User: The target is a putative acetyltransferase from Pseudomonadota: MTAPGIGHWVETNPSDFDDWDALLQLLGDCFAGMEGRIDPPSSLNHLTAADLARKSETGDLFLMRITGRPVACAFGLATPACYHVGKLAVAAPQRGQGMAREILDAAARAAGSHGLTCLEVQTRVELRENHRLFRRLGFSLVAGTSHAGHSRARSLTFRRAL

The starting minibinder is: MTIKIRLPGMSREEAKERIYEILLERILSSPGPSRFEVVNTNRLPPDDPDYDPADPDNGDYTLELRED

In silico complex, binder last:
């Protein structure tokens, strides 16, 4: 019998993970709901499994798996100013179980290992549910970035001090 | 440039919400990229003569922003 609702933990840079196509599928499924809600459209449509593998080599991969299959992930990258967390995704059936918080706590530990004192994430101005999520997770709005063809900000940066 | 805004009569949670609204409005109104740093969100310090340790909100918040 399967144990109910337990056993999730964050793996940081797991050496035994090589199923980049499954990870790409997770990201595609999680971000499919953004189509038509954001302007300009997401560049995720051009992302490949090879891009993900390369990103894990230049930064950190945070991964949660159930029976070997990815159910949540994020990619971390140390920059001189702050530790950046991108492509944060939790599969729809697993949402509401604290996985985003667990991943960001792992990212905070990785940021500390790099000597950094803050996390930053970005999300689109239209995706208000993400603004609320990051604020509940201790992030504060700090910046906006415009995109080509737009005079107003289309992306927001949220920061959490460590 | 430093901007100071008073948040009169607010609880901690109300102040957090108001700060987010203020920053969002400023960012969305800007003609291009913008970045802010929350320099300070103060309440009365414990050594202030008006400080009341029994008051869960201890005076008004003041938001101090630095715009890059």
């Amino acid at each position: 019998m399967t144990a109910p609702g337990i056993g999730h933990w964050v793996e940081t840079n797991p050496s035994d993970f090589d199923d980049w196509d499954a990870l790409l599928q997770l990201l595609g499924d999680c971000f499919a709901g953004m189509e038509g809600r954001i302007d300009p459209p997401s560049s995720l449509n051009h992302l490949t499994a090879a891009d993900l593998a390369r990103k894990s080599e230049t930064g950190d991969l945070f991964l949660m798996r159930i029976t070997g299959r990815p159910v949540a992930c994020a990619f971390g990258l140390a920059t001189p100013a702050c530790y950046h967390v991108g492509k944060l995704a939790v599969a729809a059936p697993q949402r509401g179980q604290g996985m985003a918080r667990e991943i960001l706590d792992a990212a905070a530990r990785a940021a500390g290992s790099h000597g950094l004192t803050c996390l930053e994430v970005q999300t689109r101005v239209e995706l208000r549910e993400n603004h609320r999520l990051f604020r509940r997770l201790g992030f504060s709005l700090v910046a906006g970035t415009s995109h080509a063809g737009h005079s107003r900000a289309r992306s927001l940066t949220f920061r959490r001090a460590l | 440039m430093t901007i100071k805004i008073r948040l009169p009569g607010m609880s901690r949670e109300e102040a957090k919400e108001r700060i987010y609204e203020i920053l969002l409005e400023r960012i969305l109104s800007s003609p291009g990229p913008s970045r802010f740093e929350v320099v300070n969100t103060n309440r009365l310090p414990p050594d202030d003569p008006d400080y009341d340790p029994a008051d869960p909100d201890n005076g008004d918040y003041t938001l101090e922003l630095r715009e890059d």

Where do they meet?

Reply: The binder's first helix lies against target H131, R135, L141 and L156. The following loop passes target S151 and R152, and the binder's second strand pairs with target V142 and G144. Here, residues numbered above 68 always belong to the target, and the rest to the binder. All structures and binding effects are computed and would need testing in the lab. The starting design is our first reference.

User: What happens with E to M at position 17, L to A at 24 and P to K at 33?

Reply: E17 forms a salt bridge with target R135, L24 rests against L141 and L156, and P33 grazes G144 through S146. The mutant ranks far worse, with no reliable placement on the target. Losing both a charge pair and hydrophobic bulk could explain that.

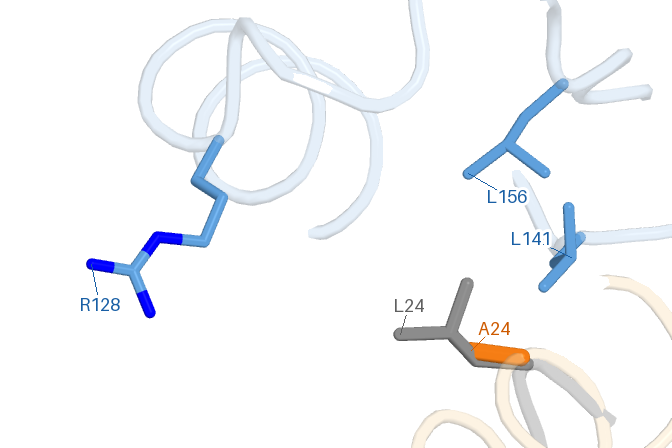
L to A at position 24 near target R128, L141 and L156, with the old side chain gray, the new one orange and target residues blue. Only one of the repeated predictions is pictured each time, with dashes for its possible hydrogen bonds; the text follows the consensus of the predictions, so the two can differ.

User: And S to K at position 30?

Reply: S30, in the loop, only brushes target R152. The ranking is essentially unchanged, so the reference stays. K30 hydrogen-bonds to R152 through its backbone and P31 now meets S151, without a clear net benefit.

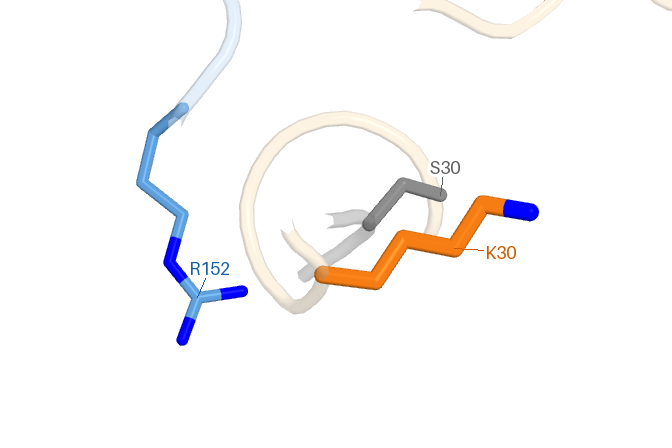
S to K at position 30, beside target R152.

User: What about Y to L at position 20, L to M at 24 and P to A at 31?

Reply: Y20 hydrogen-bonds to target H131 and lies against H131, R135, L141 and F158. L24 touches L141 and L156, while P31 skims S151 and R152. This mutant is predicted to bind more weakly. The binder repositions, with M24 reaching R128 and H131 and A31 out of contact. L20 keeps only R135 and L141, so the missing tyrosine is a plausible cause.

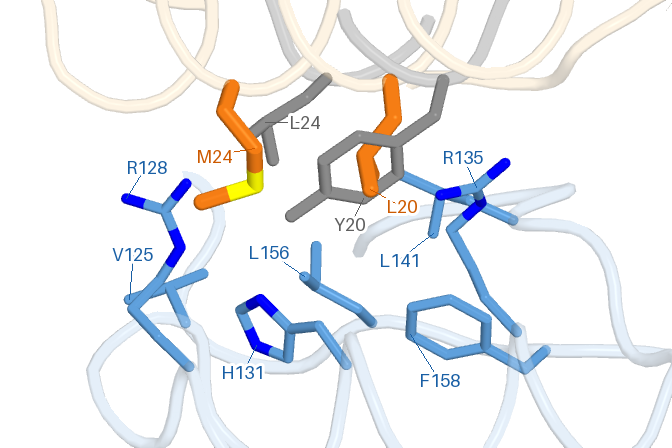
Y to L at position 20 and L to M at 24, with target R128, H131, R135 and L141.

User: P to L at position 31?

Reply: P31 has only glancing contact with target S151 and R152. The mutant ranks far worse and has no dependable bound arrangement. Such light contacts don't explain this, but proline's rigid ring may shape the loop.

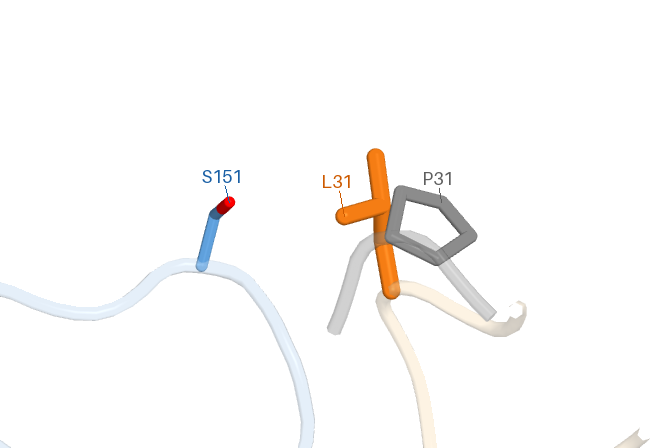
P to L at position 31, near target S151.

User: How about Y to A at position 20, L to N at 23 and L to I at 24?

Reply: Y20 bonds to target H131, both leucines touch L141, and L24 also reaches L156. Binding is predicted to be far weaker, and the complex is uncertain. Removing the ring and adding a polar group probably spoils the hydrophobic face.

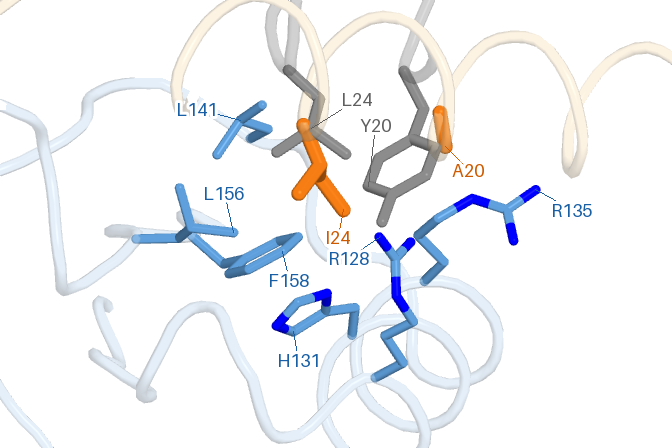
Y to A at position 20 and L to I at 24, with target H131, R135, L141 and L156.

User: L to D at position 24?

Reply: L24 covers target L141 and L156. With aspartate the design ranks far worse, and no trustworthy complex emerges. Burying a charge against two leucines is likely costly.

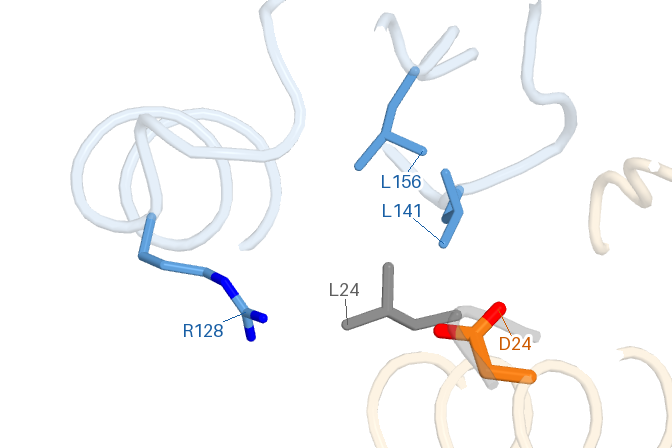
L to D at position 24, overlaid on the reference pose, with target R128, L141 and L156.

User: What of K to Y at position 16, S to Y at 34 and R to H at 35?

Reply: K16 grazes target R135, and S34 pairs its backbone with G144. R35 forms a salt bridge with E120 and touches A143, though it sits near the positive R159. The mutant ranks worse. All three new residues merely brush the target, and L24 leaves L141. The lost strand bond and salt bridge may both matter.

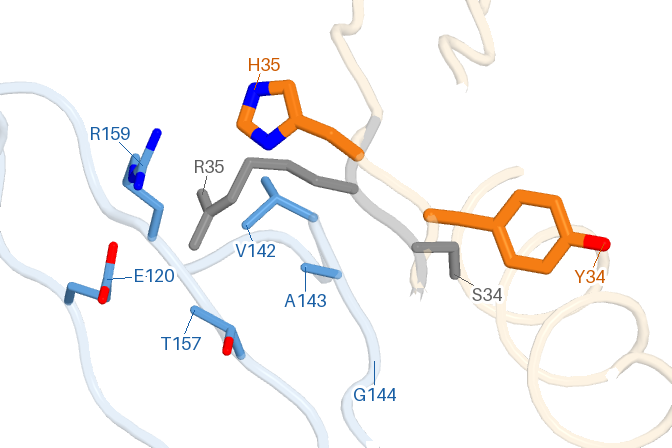
S to Y at position 34 and R to H at 35, with target E120, V142, A143 and G144.

User: S to A at position 30?

Reply: S30 makes just that faint contact with target R152. The mutant is predicted to bind more tightly and becomes the reference. A30's backbone bonds to R152, while G32 loses its backbone bond with S151. Lysine makes the same bond without a gain, so contacts alone don't explain the difference.

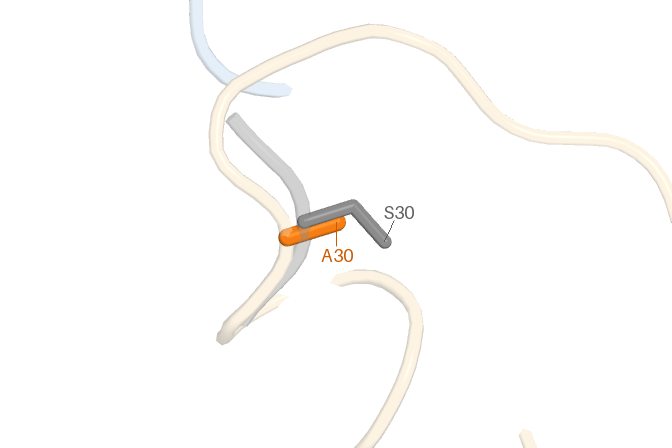
S to A at position 30, with no target residue close enough to draw.

User: What about L to E at position 23, I to V at 27, R to Q at 35 and F to Y at 36?

Reply: L23 touches target L141, and I27 touches L141, A143, G144 and L156. R35 pairs with E120, and F36's backbone with V142. Together the mutations rank worse. The binder moves, E23 hardly reaches L141, V27 keeps only L141, and the strand pairing is lost. New salt bridges, E21 to target R128 and E25 to R152, apparently don't compensate.

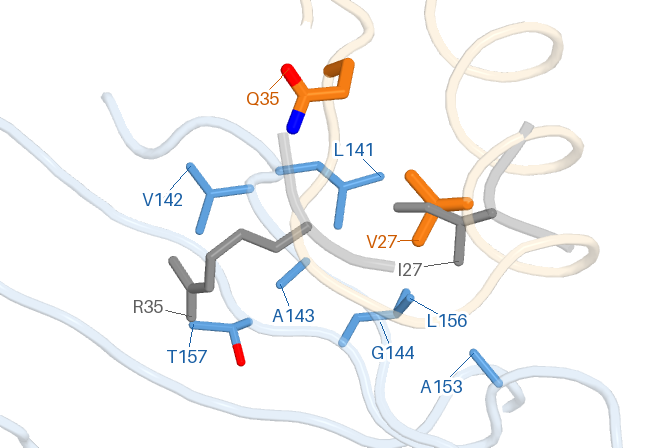
I to V at position 27 and R to Q at 35, with target L141, V142, A143 and L156.

User: And I to V at position 27 alone?

Reply: I27 spans target L141, A143, G144 and L156. Predicted binding is about the same, and the reference stands. V27 retains A143 and L156, which seems to be enough.

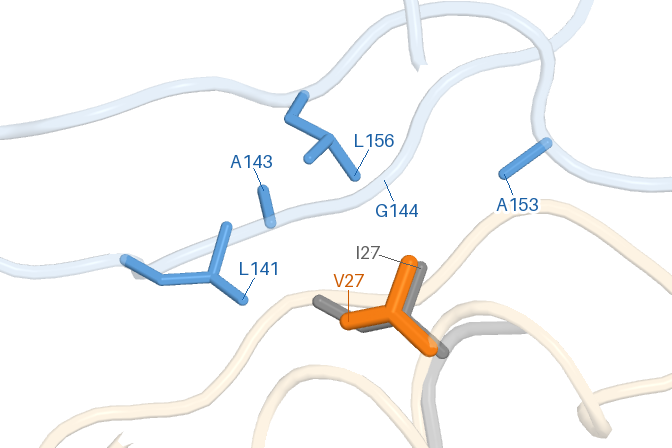
I to V at position 27, with target L141, A143, G144 and L156.

User: R to G at position 35?

Reply: R35 reaches target E120 and A143. The mutant is predicted to bind more weakly. G35 has no lasting contact, so the salt bridge is gone, and glycine may also loosen the strand.

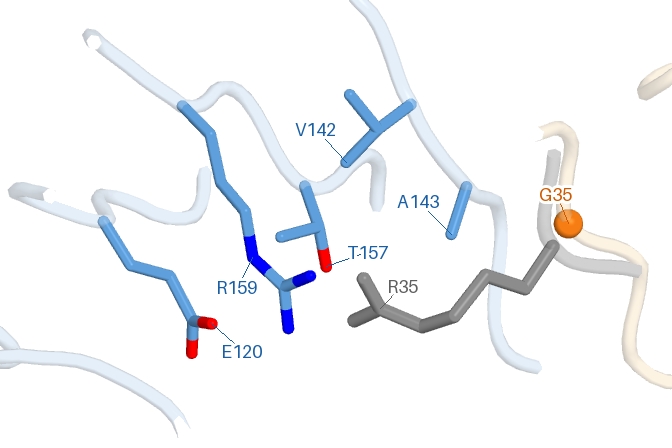
R to G at position 35, with target E120, A143 and R159.

User: What about L to F at positions 23 and 28, P to F at 33 and F to S at 36?

Reply: L23 meets target L141, L28 meets V125, P33 skims G144 through S146 and S151, and F36 pairs with V142. This combination ranks far worse, leaving the binder's position unresolved. The added rings may crowd the interface, but no single mutation can be blamed.

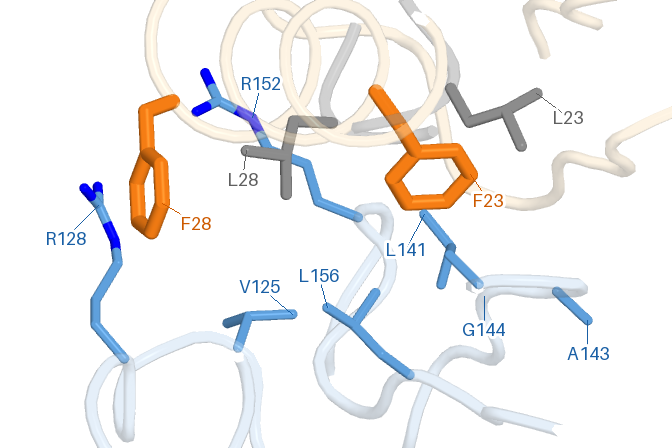
L to F at positions 23 and 28, with target V125, L141 and L156.

User: S to G at position 34?

Reply: S34 shares a backbone hydrogen bond with target G144. Much weaker binding is predicted. G34 keeps that bond, but A30 loses R152 and R35 loses E120. Extra flexibility at the start of the strand may unsettle its neighbours.

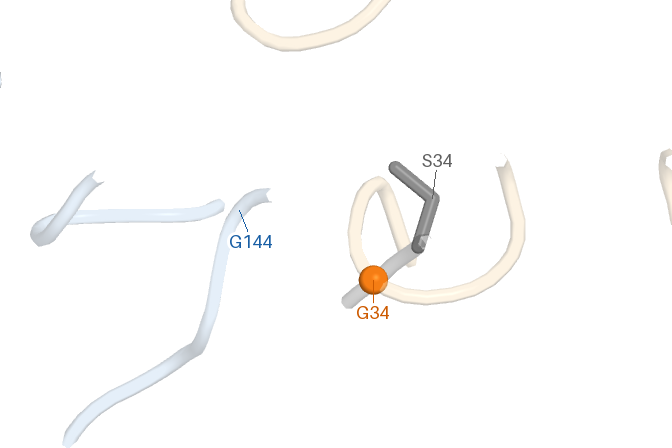
S to G at position 34, beside target G144.

User: E to D at position 17, P to L at 31 and F to L at 36?

Reply: E17 pairs with target R135, P31 grazes S151 and R152, and F36's backbone bonds to V142. The mutant ranks far worse, without a credible docked structure. Leucine at 31 does similar damage alone, so this says little about the other two mutations.

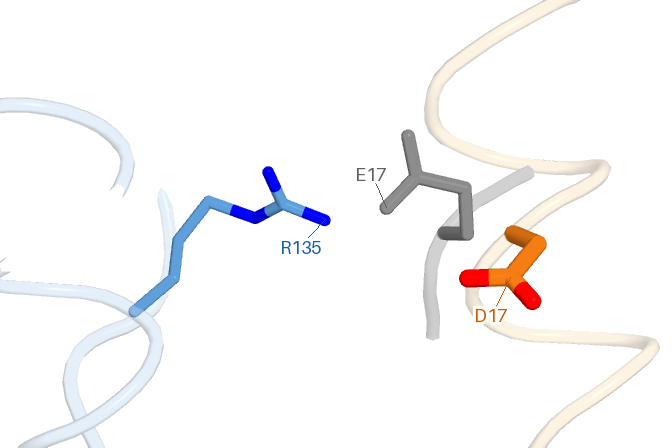
E to D at position 17, overlaid on the reference pose, with target R135.

User: How about I to T at position 19, L to V at 23 and L to M at 24?

Reply: I19 makes no consistent target contact, both leucines touch L141, and L24 also touches L156. This mutant ranks better and is the new reference, carrying all three mutations. T19 stays out of contact, V23 holds L141 and M24 holds L156. L28 trades V125 for a backbone bond to R152. The face stays hydrophobic and may fit better, though methionine at 24 also appears in an earlier mutant that ranks worse.

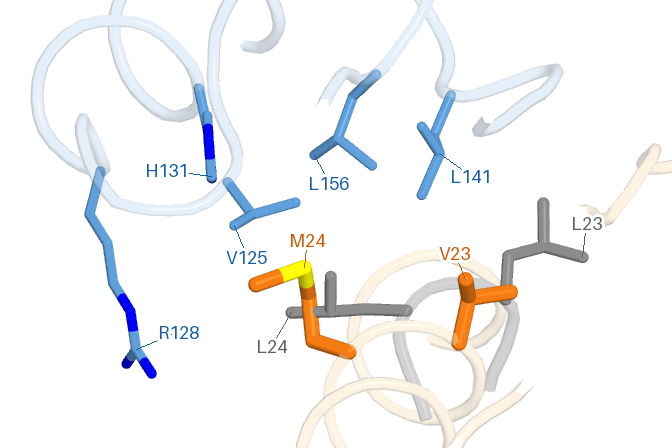
L to M at position 24 and L to V at 23, with target V125, H131, L141 and L156.

User: I to V at position 27, F to V at 36, P to A at 45 and D to G at 60?

Reply: In the current reference, I27 touches target L156, while F36, P45 and D60 have no stable contact. Tighter binding is predicted, so all four enter the reference. The binder settles differently: V27 lies against G144 and R154, its backbone bonding to R154, and V36 pairs with G144. Y20 gains L156, M24 gains V125, and P31 replaces L28 in bonding to R152. A45 and G60 remain out of contact. Valine suits strands and may help the new pairing, but the credit cannot be divided.

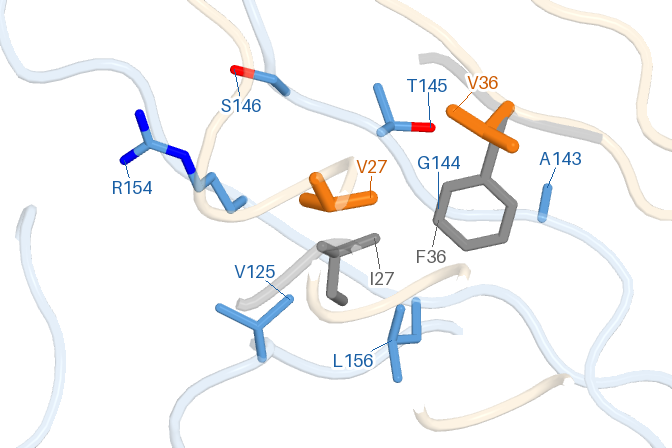
I to V at position 27 and F to V at 36, with target G144, R154 and L156.

User: V to Y at position 27, S to R at 34 and E to A at 37?

Reply: V27 sits against target G144 and R154, S34 now pairs with S146, and E37 skims V142 and A143. The result ranks far worse. Y27 adds contacts, including a bond to T145's backbone, and A37 still skims the same residues. However, R34 loses the strand pairing, P31 loses R152 and M24 loses V125. The larger side chains may disturb the fit.

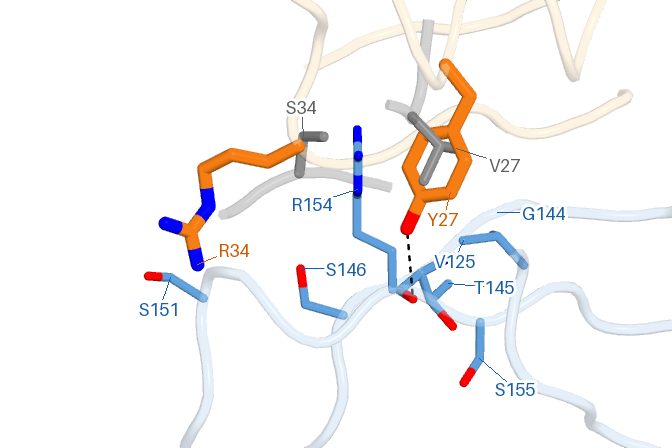
V to Y at position 27 and S to R at 34, with target G144, T145, S146 and R154.

User: Y to F at position 20?

Reply: Y20 hydrogen-bonds to target H131 and touches H131, L141 and L156. Without its hydroxyl, the design is predicted to bind more weakly. F20 lies against R135, L141 and F158, while M24 loses H131 and the loop loses bonds to R152 and S146. The hydroxyl probably helps position the helix.

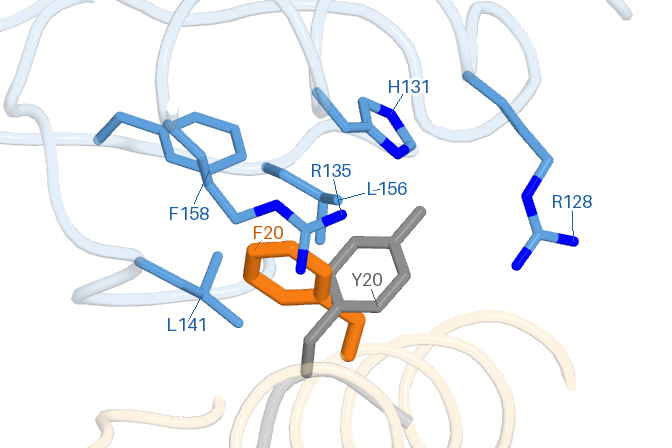
Y to F at position 20, with target H131, R135, L141 and F158.

User: E to K at position 17, Y to G at 20 and P to S at 31?

Reply: E17 pairs with target R135, Y20 bonds to H131, and P31's backbone bonds to R152. The mutant ranks worse, so the reference holds. K17 and S31 lose contact, and G20 scarcely reaches L141. Extra hydrophobic contacts from V23, M24 and V27 apparently cannot replace those interactions.

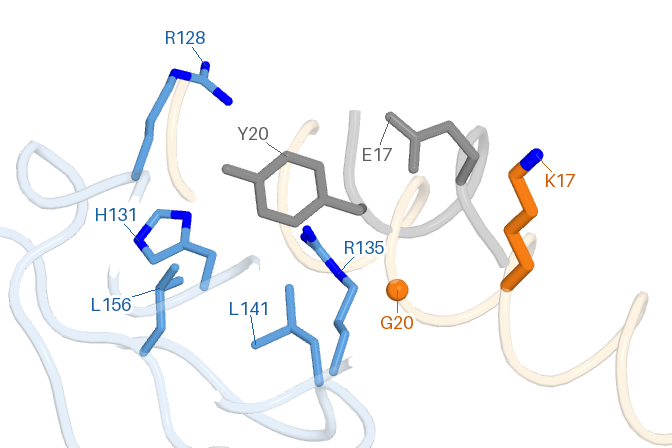
Y to G at position 20 and E to K at 17, with target H131, R135 and L141.

User: Which design is best overall?

Reply: It is the reference carrying T19, V23, M24, V27, A30, V36, A45 and G60. It ranks far better than the start, and its interface is predicted with confidence: MTIKIRLPGMSREEAKERTYEIVMERVLSAPGPSRVEVVNTNRLAPDDPDYDPADPDNGGYTLELRED

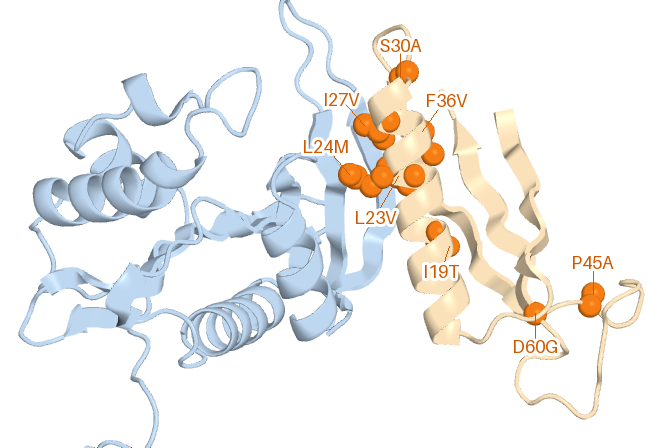
The final complex, with the target pale blue, the binder pale orange and side chains that differ from the start as orange spheres.

User: What does this target want from a binder?

Reply: The predictions favor a helix with tyrosine at 20, bonded to target H131, and modest hydrophobic side chains at 23, 24 and 27 covering L141, V125, L156 and G144. E17 pairs with R135, though it is never mutated alone.

In the loop they favor alanine at 30 and proline at 31, whose backbones bond to R152. Along the strand, S34, V36 and V38 pair with target S146, G144 and V142, while R35 bonds to T145.

They disfavor aspartate at 24, leucine at 31, glycine at 34 or 35, and removing Y20's hydroxyl. Aromatic rings at 23, 27 or 28 also fare poorly, though only in combination with other mutations.